The target was the sporulation initiation factor Spo0A C-terminal domain-containing protein from Ruminococcus sp., possibly a single domain of it, and the binder was a 123-residue nanobody.

Target sequence: MKNIIKEAAKQNNVSVKEVHREIGAAIDEGMKCTDPYAIEFWKQFGGKKPTVEQFLKALSACVSSEISKA

Starting design: QVQLVESGGGLVQAGGSLRLSCAASGSILIINNAGWYRQAPGKERELVAAINLEGTTAYADSVKGRFTISRDNAKNTVYLQMNSLKPEDTAVYYCNFRTLSRVGGRVVPQDYWGKGTPVTVSS

Residues are numbered sequentially along each chain, without an antibody numbering scheme. All structures, and all judgments of whether binding rose, fell or held, were computed rather than measured.

The starting design lay against a largely helical surface. In CDR1, Leu29 packed on the target's Ala8, Asn12, Val19 and Ile23, and Ile30 on its Ile4, Ala8 and Leu56. The binder's Asn32 and Asn33 met the target's Leu59, with Asn33 also touching Val63. In CDR2, Leu53 covered the target's Met1, Ile4 and Leu56, while the binder's Leu47, Ala50 and Ala58 gathered around target Ile67.

In CDR3, Leu100 rested on the target's Ile23 and Phe55, Arg102 reached its Asn12 and Glu22, and Val107 lay over its Glu22 and Ala26. The framework backbone at Asn73 and Ala74 hydrogen-bonded to target Gln11. Each variant was built on and compared with the reference, the best design up to that point.

## Variant 1: Leu53 and Arg102

Together, Leu53→Arg and Arg102→Asn were predicted to make the binder far less sticky toward the target. No reliable pose emerged. The first replacement put a charge where leucine had covered the target's nonpolar Met1, Ile4 and Leu56, and the second removed the charge paired with its Glu22. Either could have been responsible.

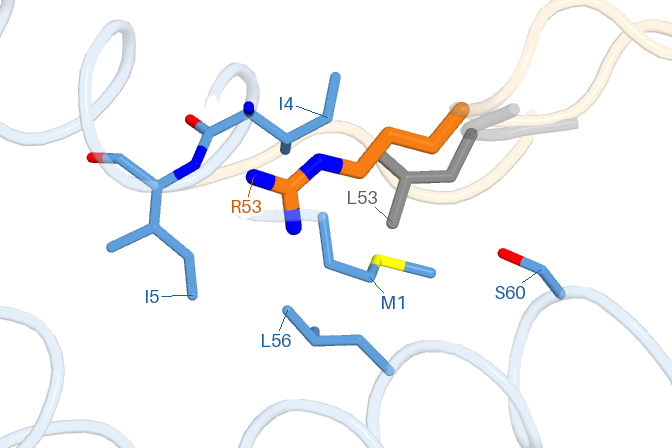
Leu53→Arg, laid onto the earlier pose near target Met1, Ile4, Leu56 and Ser60, with the old side chain gray, the new one orange and target residues blue. Each close-up shows one of several predicted models, with close polar atoms joined by dashes; some don't hold up in repeat predictions, and the text doesn't count them.

## Variant 2: Ile51 and Arg102

The variant with Ile51→Val and Arg102→Leu performed far worse than the reference in the prediction. Its position on the target was uncertain. Ile51 had made no steady contact, so suspicion fell on leucine, which could reproduce neither arginine's salt bridge to target Glu22 nor its hydrogen bond to Asn12.

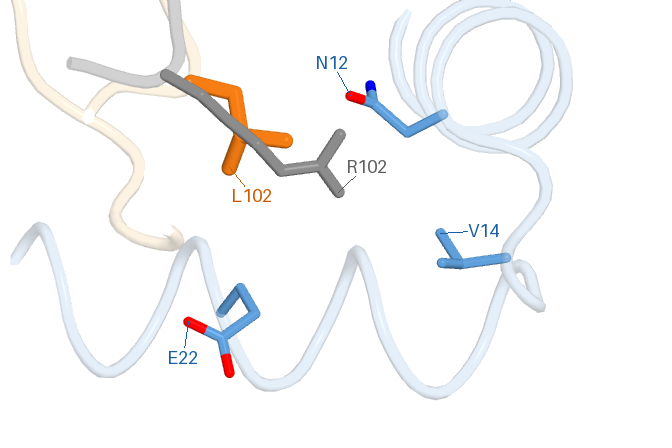
Arg102→Leu beside target Asn12, Val14 and Glu22.

## Variant 3: Arg102

With Arg102→Gln installed, the nanobody was expected to be a greatly inferior binder. This replacement alone left it without a dependable pose. Glutamine can hydrogen-bond but is shorter and neutral, suggesting that reach and charge mattered near the target's Glu22. The loss of arginine might therefore have sufficed to explain the previous results too.

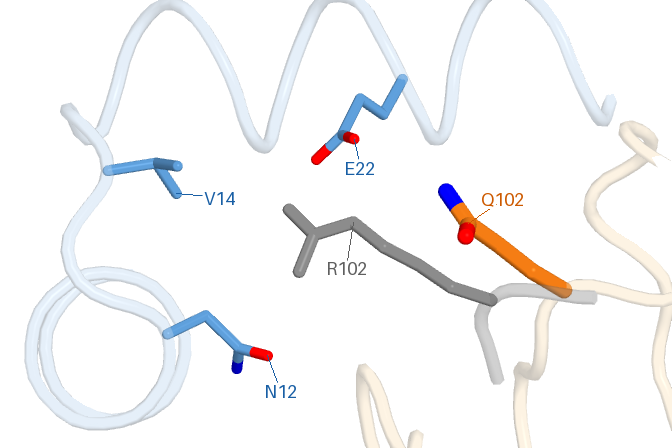
Arg102→Gln, laid onto the earlier pose near target Asn12, Val14 and Glu22.

## Variant 4: Ala50 and Arg102

Ala50→Tyr and Arg102→Asn came next, and predicted affinity worsened sharply. The complex could not be modelled with confidence. Tyrosine may have crowded the target's Ile67, which the small alanine had touched, but the simultaneous loss of arginine prevented a separate verdict on it.

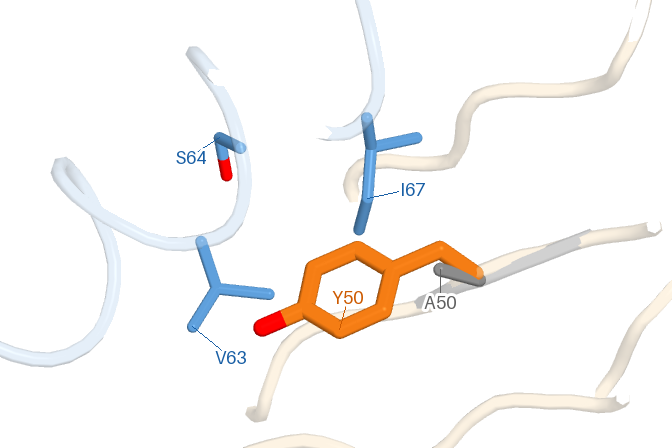
Ala50→Tyr, laid onto the earlier pose near target Val63, Ser64 and Ile67.

## Variant 5: Leu53 and Arg98

After Leu53→Ile and Arg98→Lys, computed affinity was essentially unchanged. Isoleucine kept leucine's contacts with the target's Met1, Ile4 and Leu56 and added Ser60, so this patch appeared to accept another aliphatic side chain of equal size. Neither residue at binder position 98 touched the target steadily. The starting design remained the reference.

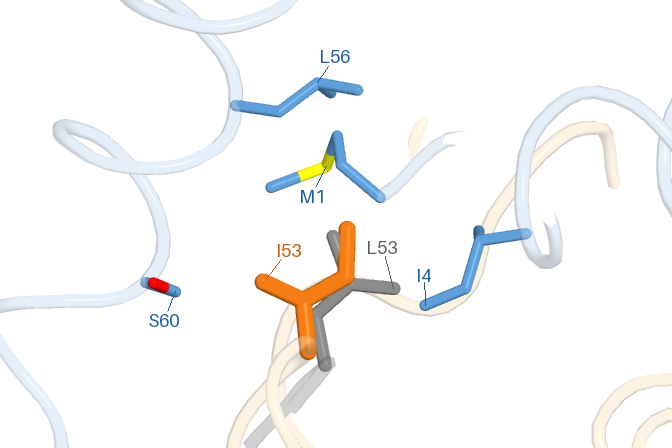
Leu53→Ile among target Met1, Ile4, Leu56 and Ser60.

## Variant 6: Val107

Val107→Asn rendered the modelled binder much less sticky. No convincing pose survived. Valine had packed on the target's Glu22 and Ala26, probably using the former's hydrocarbon stem and the latter's methyl group. A polar amide would suit that surface poorly, although an effect on the shape of CDR3 was also possible.

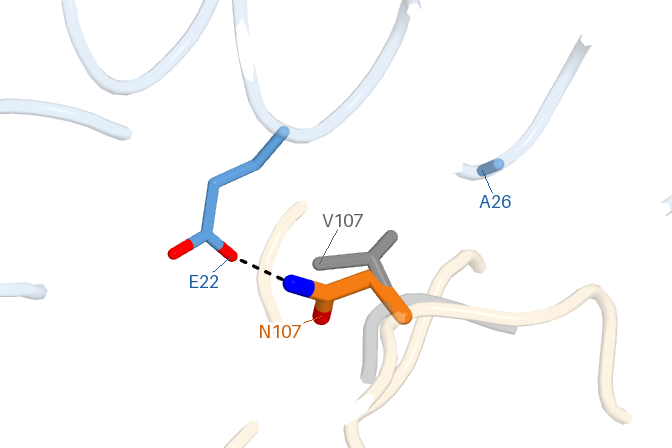
Val107→Asn beside target Glu22 and Ala26.

## Variant 7: Leu53 and Val107

Carrying Leu53→Phe and Val107→Asp, this variant was predicted to perform far below the reference. It too lacked a credible pose. Aspartate would have brought a negative charge beside the target's Glu22 while giving up valine's nonpolar packing. Whether the target's Met1, Ile4 and Leu56 could accommodate phenylalanine remained open.

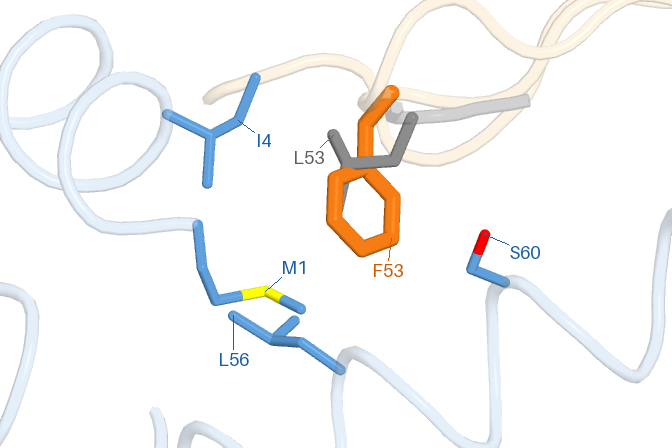
Leu53→Phe among target Met1, Ile4, Leu56 and Ser60.

## Variant 8: Asn32

With Asn32→Leu in place, the design was predicted to be a superior binder. Leucine still packed on the target's Leu59, presumably a better match for it than a polar amide, and its backbone now hydrogen-bonded to target Ser60.

The surroundings adjusted too. The binder's Asn33 moved its hydrogen bond from the target's Leu59 backbone to Ser60, and the backbone of binder Ile28 bonded to target Asn12. Binder Glu54 shifted from the target's Met1 to Lys57, while binder Ala58 left Ile67. This variant became the reference.

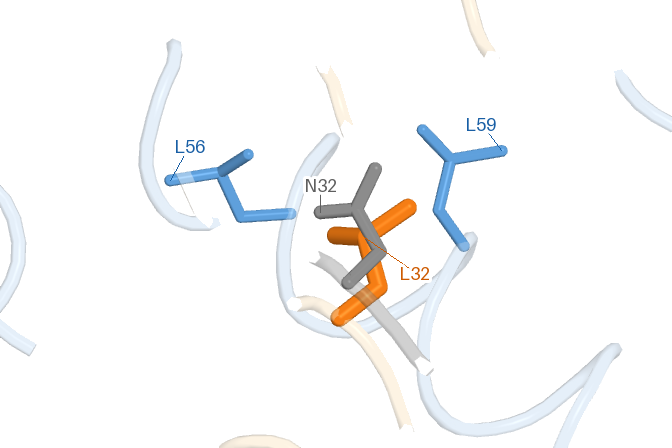
Asn32→Leu beside target Leu56 and Leu59.

## Variant 9: Leu29, Asn33 and Val107

Leu29→Arg, Asn33→Ser and Val107→Asp were combined, and modelled affinity dropped steeply. No trustworthy pose was found. Arginine introduced charge into the mostly nonpolar pocket of target Ala8, Val19 and Ile23. Serine shortened a side chain that had reached the target's Ser60, Val63 and Ile67, and aspartate again risked repelling its Glu22. Their effects could not be separated.

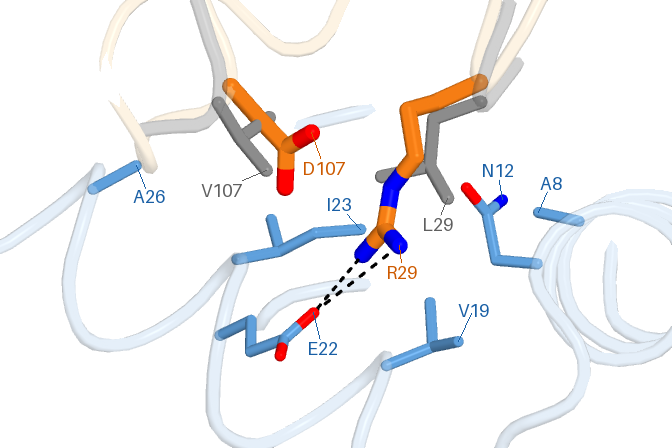
Leu29→Arg and Val107→Asp near target Ala8, Asn12, Val19, Glu22, Ile23 and Ala26.

## Variant 10: Leu32, Leu53 and Arg102

Following Leu32→Asn, Leu53→Pro and Arg102→Tyr, predicted affinity was reduced. Restoring asparagine undid the earlier gain's replacement and traded the backbone bond to target Ser60 for a bond to the backbone of Leu56. Proline lost both the packing on target Leu56 and position 53's backbone bond to Ser60.

Tyrosine exchanged the salt bridge with target Glu22 for a hydrogen bond and packing. A pose persisted, hinting that a long neutral donor could partly stand in for arginine, though the other replacements confounded the comparison.

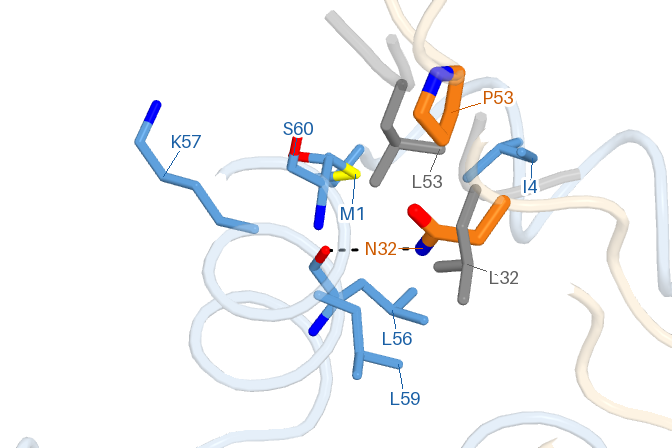
Leu53→Pro and Leu32→Asn near target Met1, Ile4, Leu56, Leu59 and Ser60.

## Variant 11: Arg98 and Pro109

Arg98→Lys with Pro109→Ala left the binder about as sticky as before, according to the computation. Lysine packed on the target's Val63 just as arginine did in this reference, and binder position 109 made no steady contact either way. Neither replacement was kept at this stage.

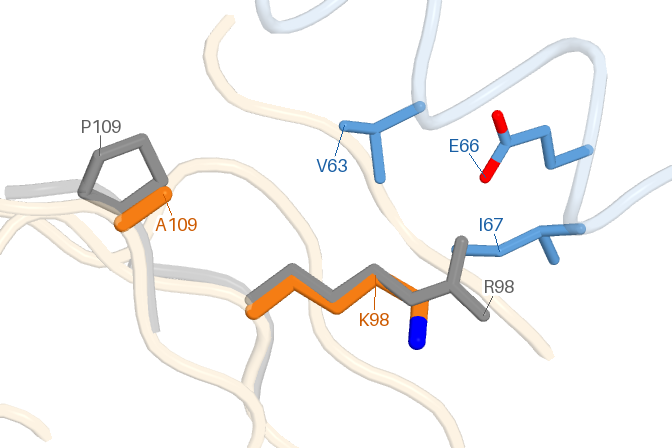
Arg98→Lys and Pro109→Ala, with target Val63, Glu66 and Ile67.

## Variant 12: Ala34, Asn52 and Glu54

The Ala34→Phe, Asn52→Tyr and Glu54→Tyr variant fared far worse than the reference in modelled binding. Tyr52 gave up a hydrogen bond to the target's Ser64 to pack on Ser64 and Ile67. Tyr54 spread from the target's Lys57 onto Met1 and Ile4, while Phe34 made no steady contact.

Between the tyrosines, the binder's Leu53 lost target Met1 and its backbone bond to Ser60, and binder Leu29 lost Ala8. The added bulk seemed to displace better-fitting contacts.

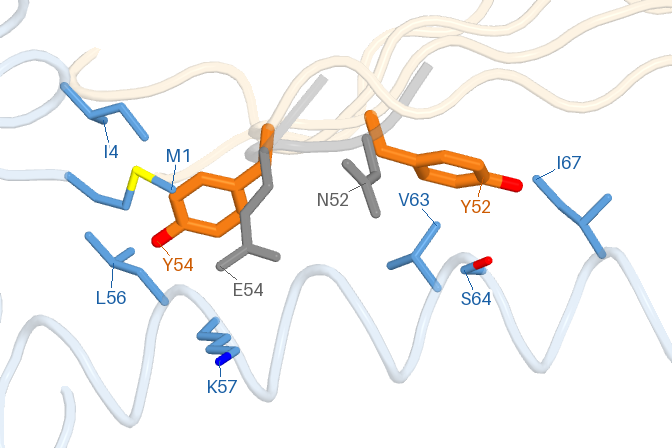
Glu54→Tyr and Asn52→Tyr near target Met1, Ile4, Lys57, Ser64 and Ile67.

## Variant 13: Ile31

With Ile31→Pro, the nanobody was expected to be an equivalent binder. Neither side chain steadily touched the target. Nearby, binder Ile30 gained the target's Ile23 while Leu29 lost its Ala8, and binder Arg102 bonded to target Asn12. These shifts apparently balanced, and the reference stood.

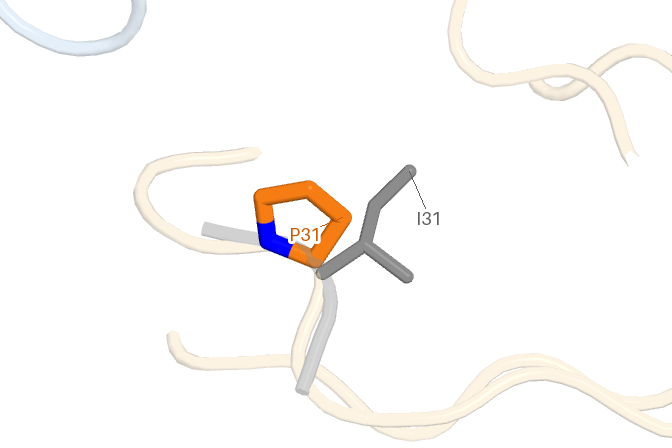
Ile31→Pro, with no target residue close enough to be drawn.

## Variant 14: Ile31, Ala34 and Pro109

Ile31→Pro, Ala34→Met and Pro109→Ala went in together, and predicted affinity improved. Proline now packed on the target's Ile4, binder Ile30 gained its Ile23, and binder Asn33 packed on its Ser60. Met34 and Ala109 made no steady target contact.

The combination may have settled CDR1 into a better shape. Met34 was the only previously untried replacement, but it was never isolated and could not be given the credit. All three were carried into the new reference.

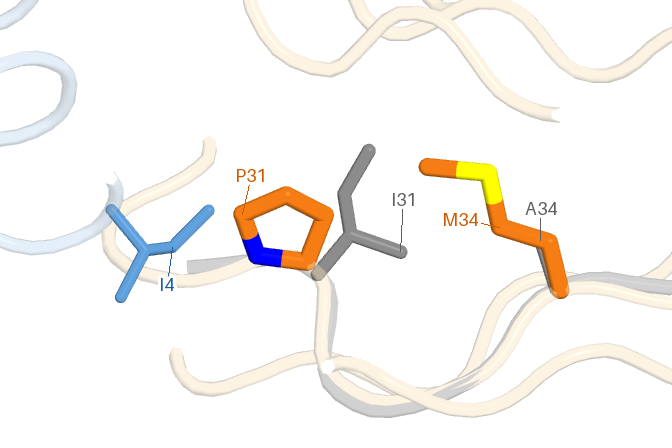
Ile31→Pro and Ala34→Met, with target Ile4.

## Variant 15: Asn33 and Leu53

After Asn33→Glu and Leu53→Ser, computed affinity was greatly reduced. Glutamate lost asparagine's hydrogen bonds to the target's Ser60 and packed on Val63, an unpromising partner for a charge. Serine bonded to Ser60 but abandoned the target's Met1, Ile4 and Leu56, and the binder's Leu32 lost its backbone bond to Ser60. The new polar contact apparently could not offset these losses.

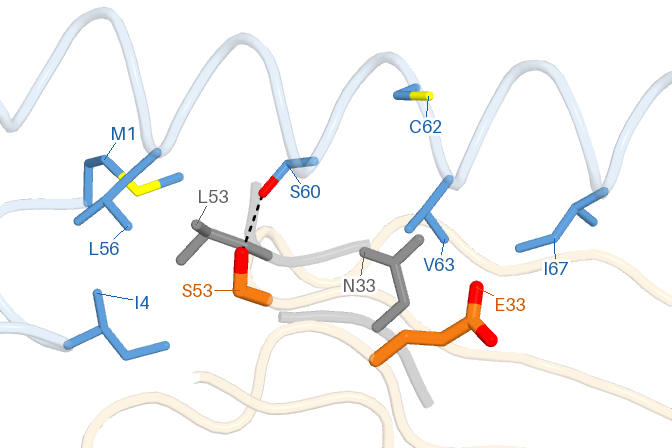
Leu53→Ser and Asn33→Glu near target Met1, Ile4, Leu56, Ser60 and Val63.

## Variant 16: Ile28 and Arg98

Ile28→Met and Arg98→Leu were predicted to make the binder less sticky. Methionine preserved the backbone bond to the target's Asn12. In this reference Arg98 formed a salt bridge with target Glu66, whereas leucine only grazed Leu59, and binder Ile30 also lost target Leu56. The shorter, neutral side chain at 98 was a plausible cause, though it was not tested alone.

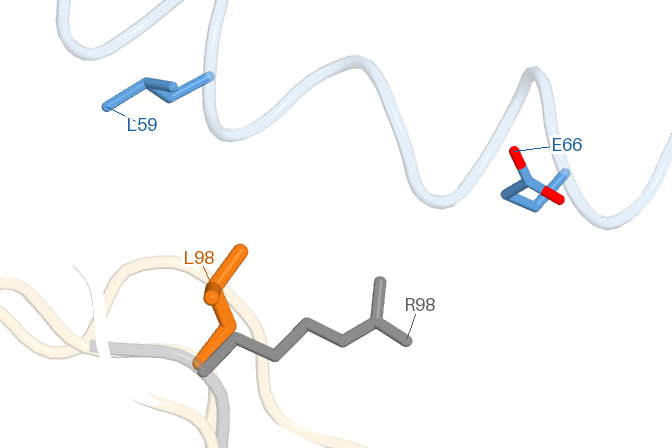
Arg98→Leu near target Leu59 and Glu66.

## Variant 17: Ile30, Leu100 and Arg102

The variant bearing Ile30→Val, Leu100→Ile and Arg102→Asn performed far worse in the prediction. The smaller valine only brushed the target's Ile4, Ile23 and Leu56, where isoleucine had packed. Ile100 scarcely reached target Leu59, and Asn102 lost the salt bridge to Glu22, from which binder Val107 also withdrew. Despite new contacts elsewhere, the interface seemed to have loosened at all the replaced positions.

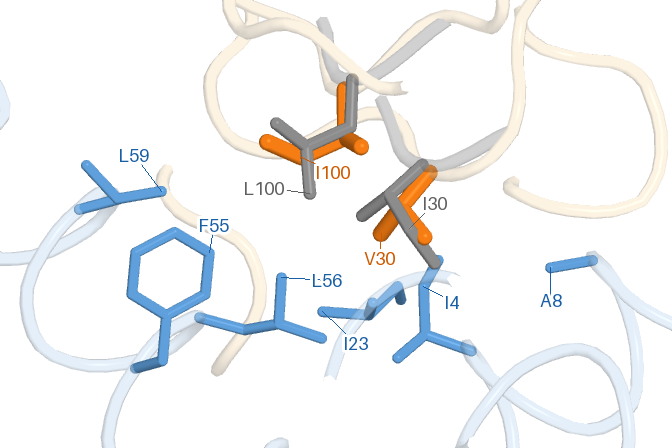
Ile30→Val and Leu100→Ile near target Ile4, Ile23, Phe55, Leu56 and Leu59.

## Variant 18: Gly55

With Gly55→Asp installed, the design was predicted to be an equivalent binder. This CDR2 position had no steady target contact before or after. The binder's Arg102 gained packing on target Glu22 and its Pro31 lost target Ile4, to no clear net effect. The reference was retained.

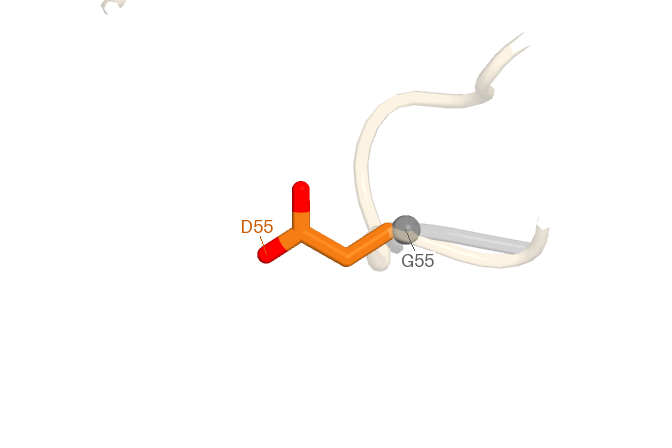
Gly55→Asp, with no target residue close enough to be drawn.

## Variant 19: Gly55 and Arg98

Gly55→Asp was paired with Arg98→Lys, and predicted affinity rose. Asp55 again made no steady contact. Lysine gave up arginine's salt bridge with target Glu66 and packed on Val63 and Ile67, probably through its hydrocarbon stem. The binder's Asn33 moved from target Ser60 to Val63, Asn52 bonded to target Ser64, and Arg102 packed on target Glu22.

Since Asp55 alone had been neutral, lysine appeared to contribute, perhaps through its reach and flexibility. It had brought no gain in earlier combinations, so the benefit probably depended on context. Both replacements were kept.

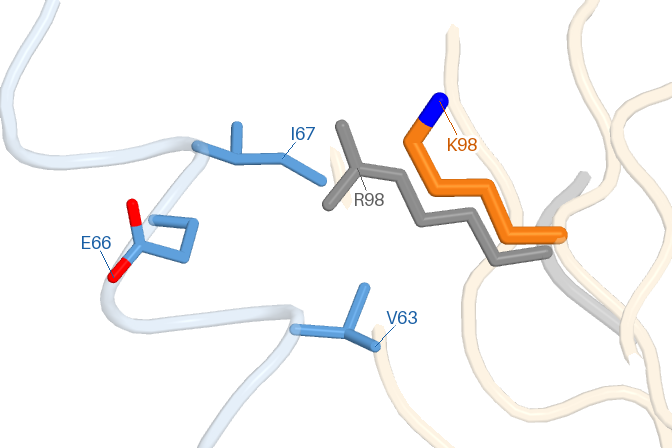
Arg98→Lys near target Val63, Glu66 and Ile67.

## The resulting design

Variant 19 was the best overall, with a confidently modelled interface and far better predicted binding than the start. It carried Ile31→Pro, Asn32→Leu, Ala34→Met, Gly55→Asp, Arg98→Lys and Pro109→Ala.

Final sequence: QVQLVESGGGLVQAGGSLRLSCAASGSILIPLNMGWYRQAPGKERELVAAINLEDTTAYADSVKGRFTISRDNAKNTVYLQMNSLKPEDTAVYYCNFKTLSRVGGRVVAQDYWGKGTPVTVSS

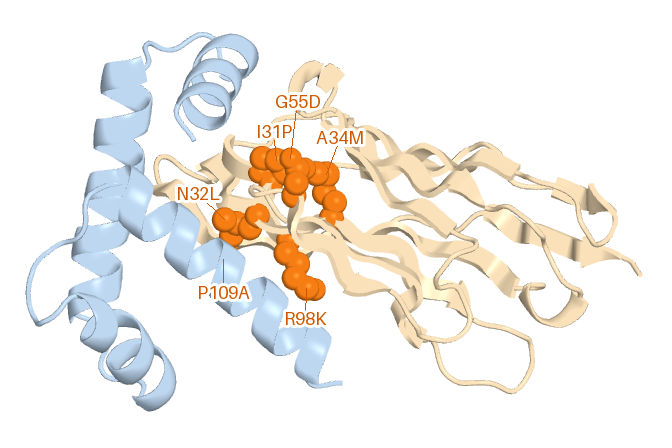
The final complex, with the target pale blue, the binder pale orange and side chains that differ from the start as orange spheres.

## What the target wants

The predictions favored aliphatic side chains over the target's nonpolar surface. The binder's Leu29 and Ile30 covered target Ile4, Ala8, Ile23 and Leu56, its Leu32 and Leu100 met target Leu59, and leucine or isoleucine at 53 covered target Met1 and Leu56. The clearest evidence from single replacements supported Leu32, Val107 over target Glu22 and Ala26, and Arg102, whose long, positive side chain paired with Glu22.

Around this core, the models favored lysine at binder position 98 along target Val63 and Ile67, with asparagines at 33 and 52 near target Val63 and Ser64. Backbone hydrogen bonds to the target's Gln11, Asn12 and Ser60 also persisted in the final design. Binder positions 31, 34, 55 and 109 accepted change, but helped only in combinations.

The predictions disfavored removing Arg102 or putting asparagine or aspartate at 107. On weaker evidence from combined replacements, they also argued against charged or small polar residues at 53, charge at 29 or 33, a smaller residue at 30, leucine at 98, and bulky aromatics on both sides of Leu53.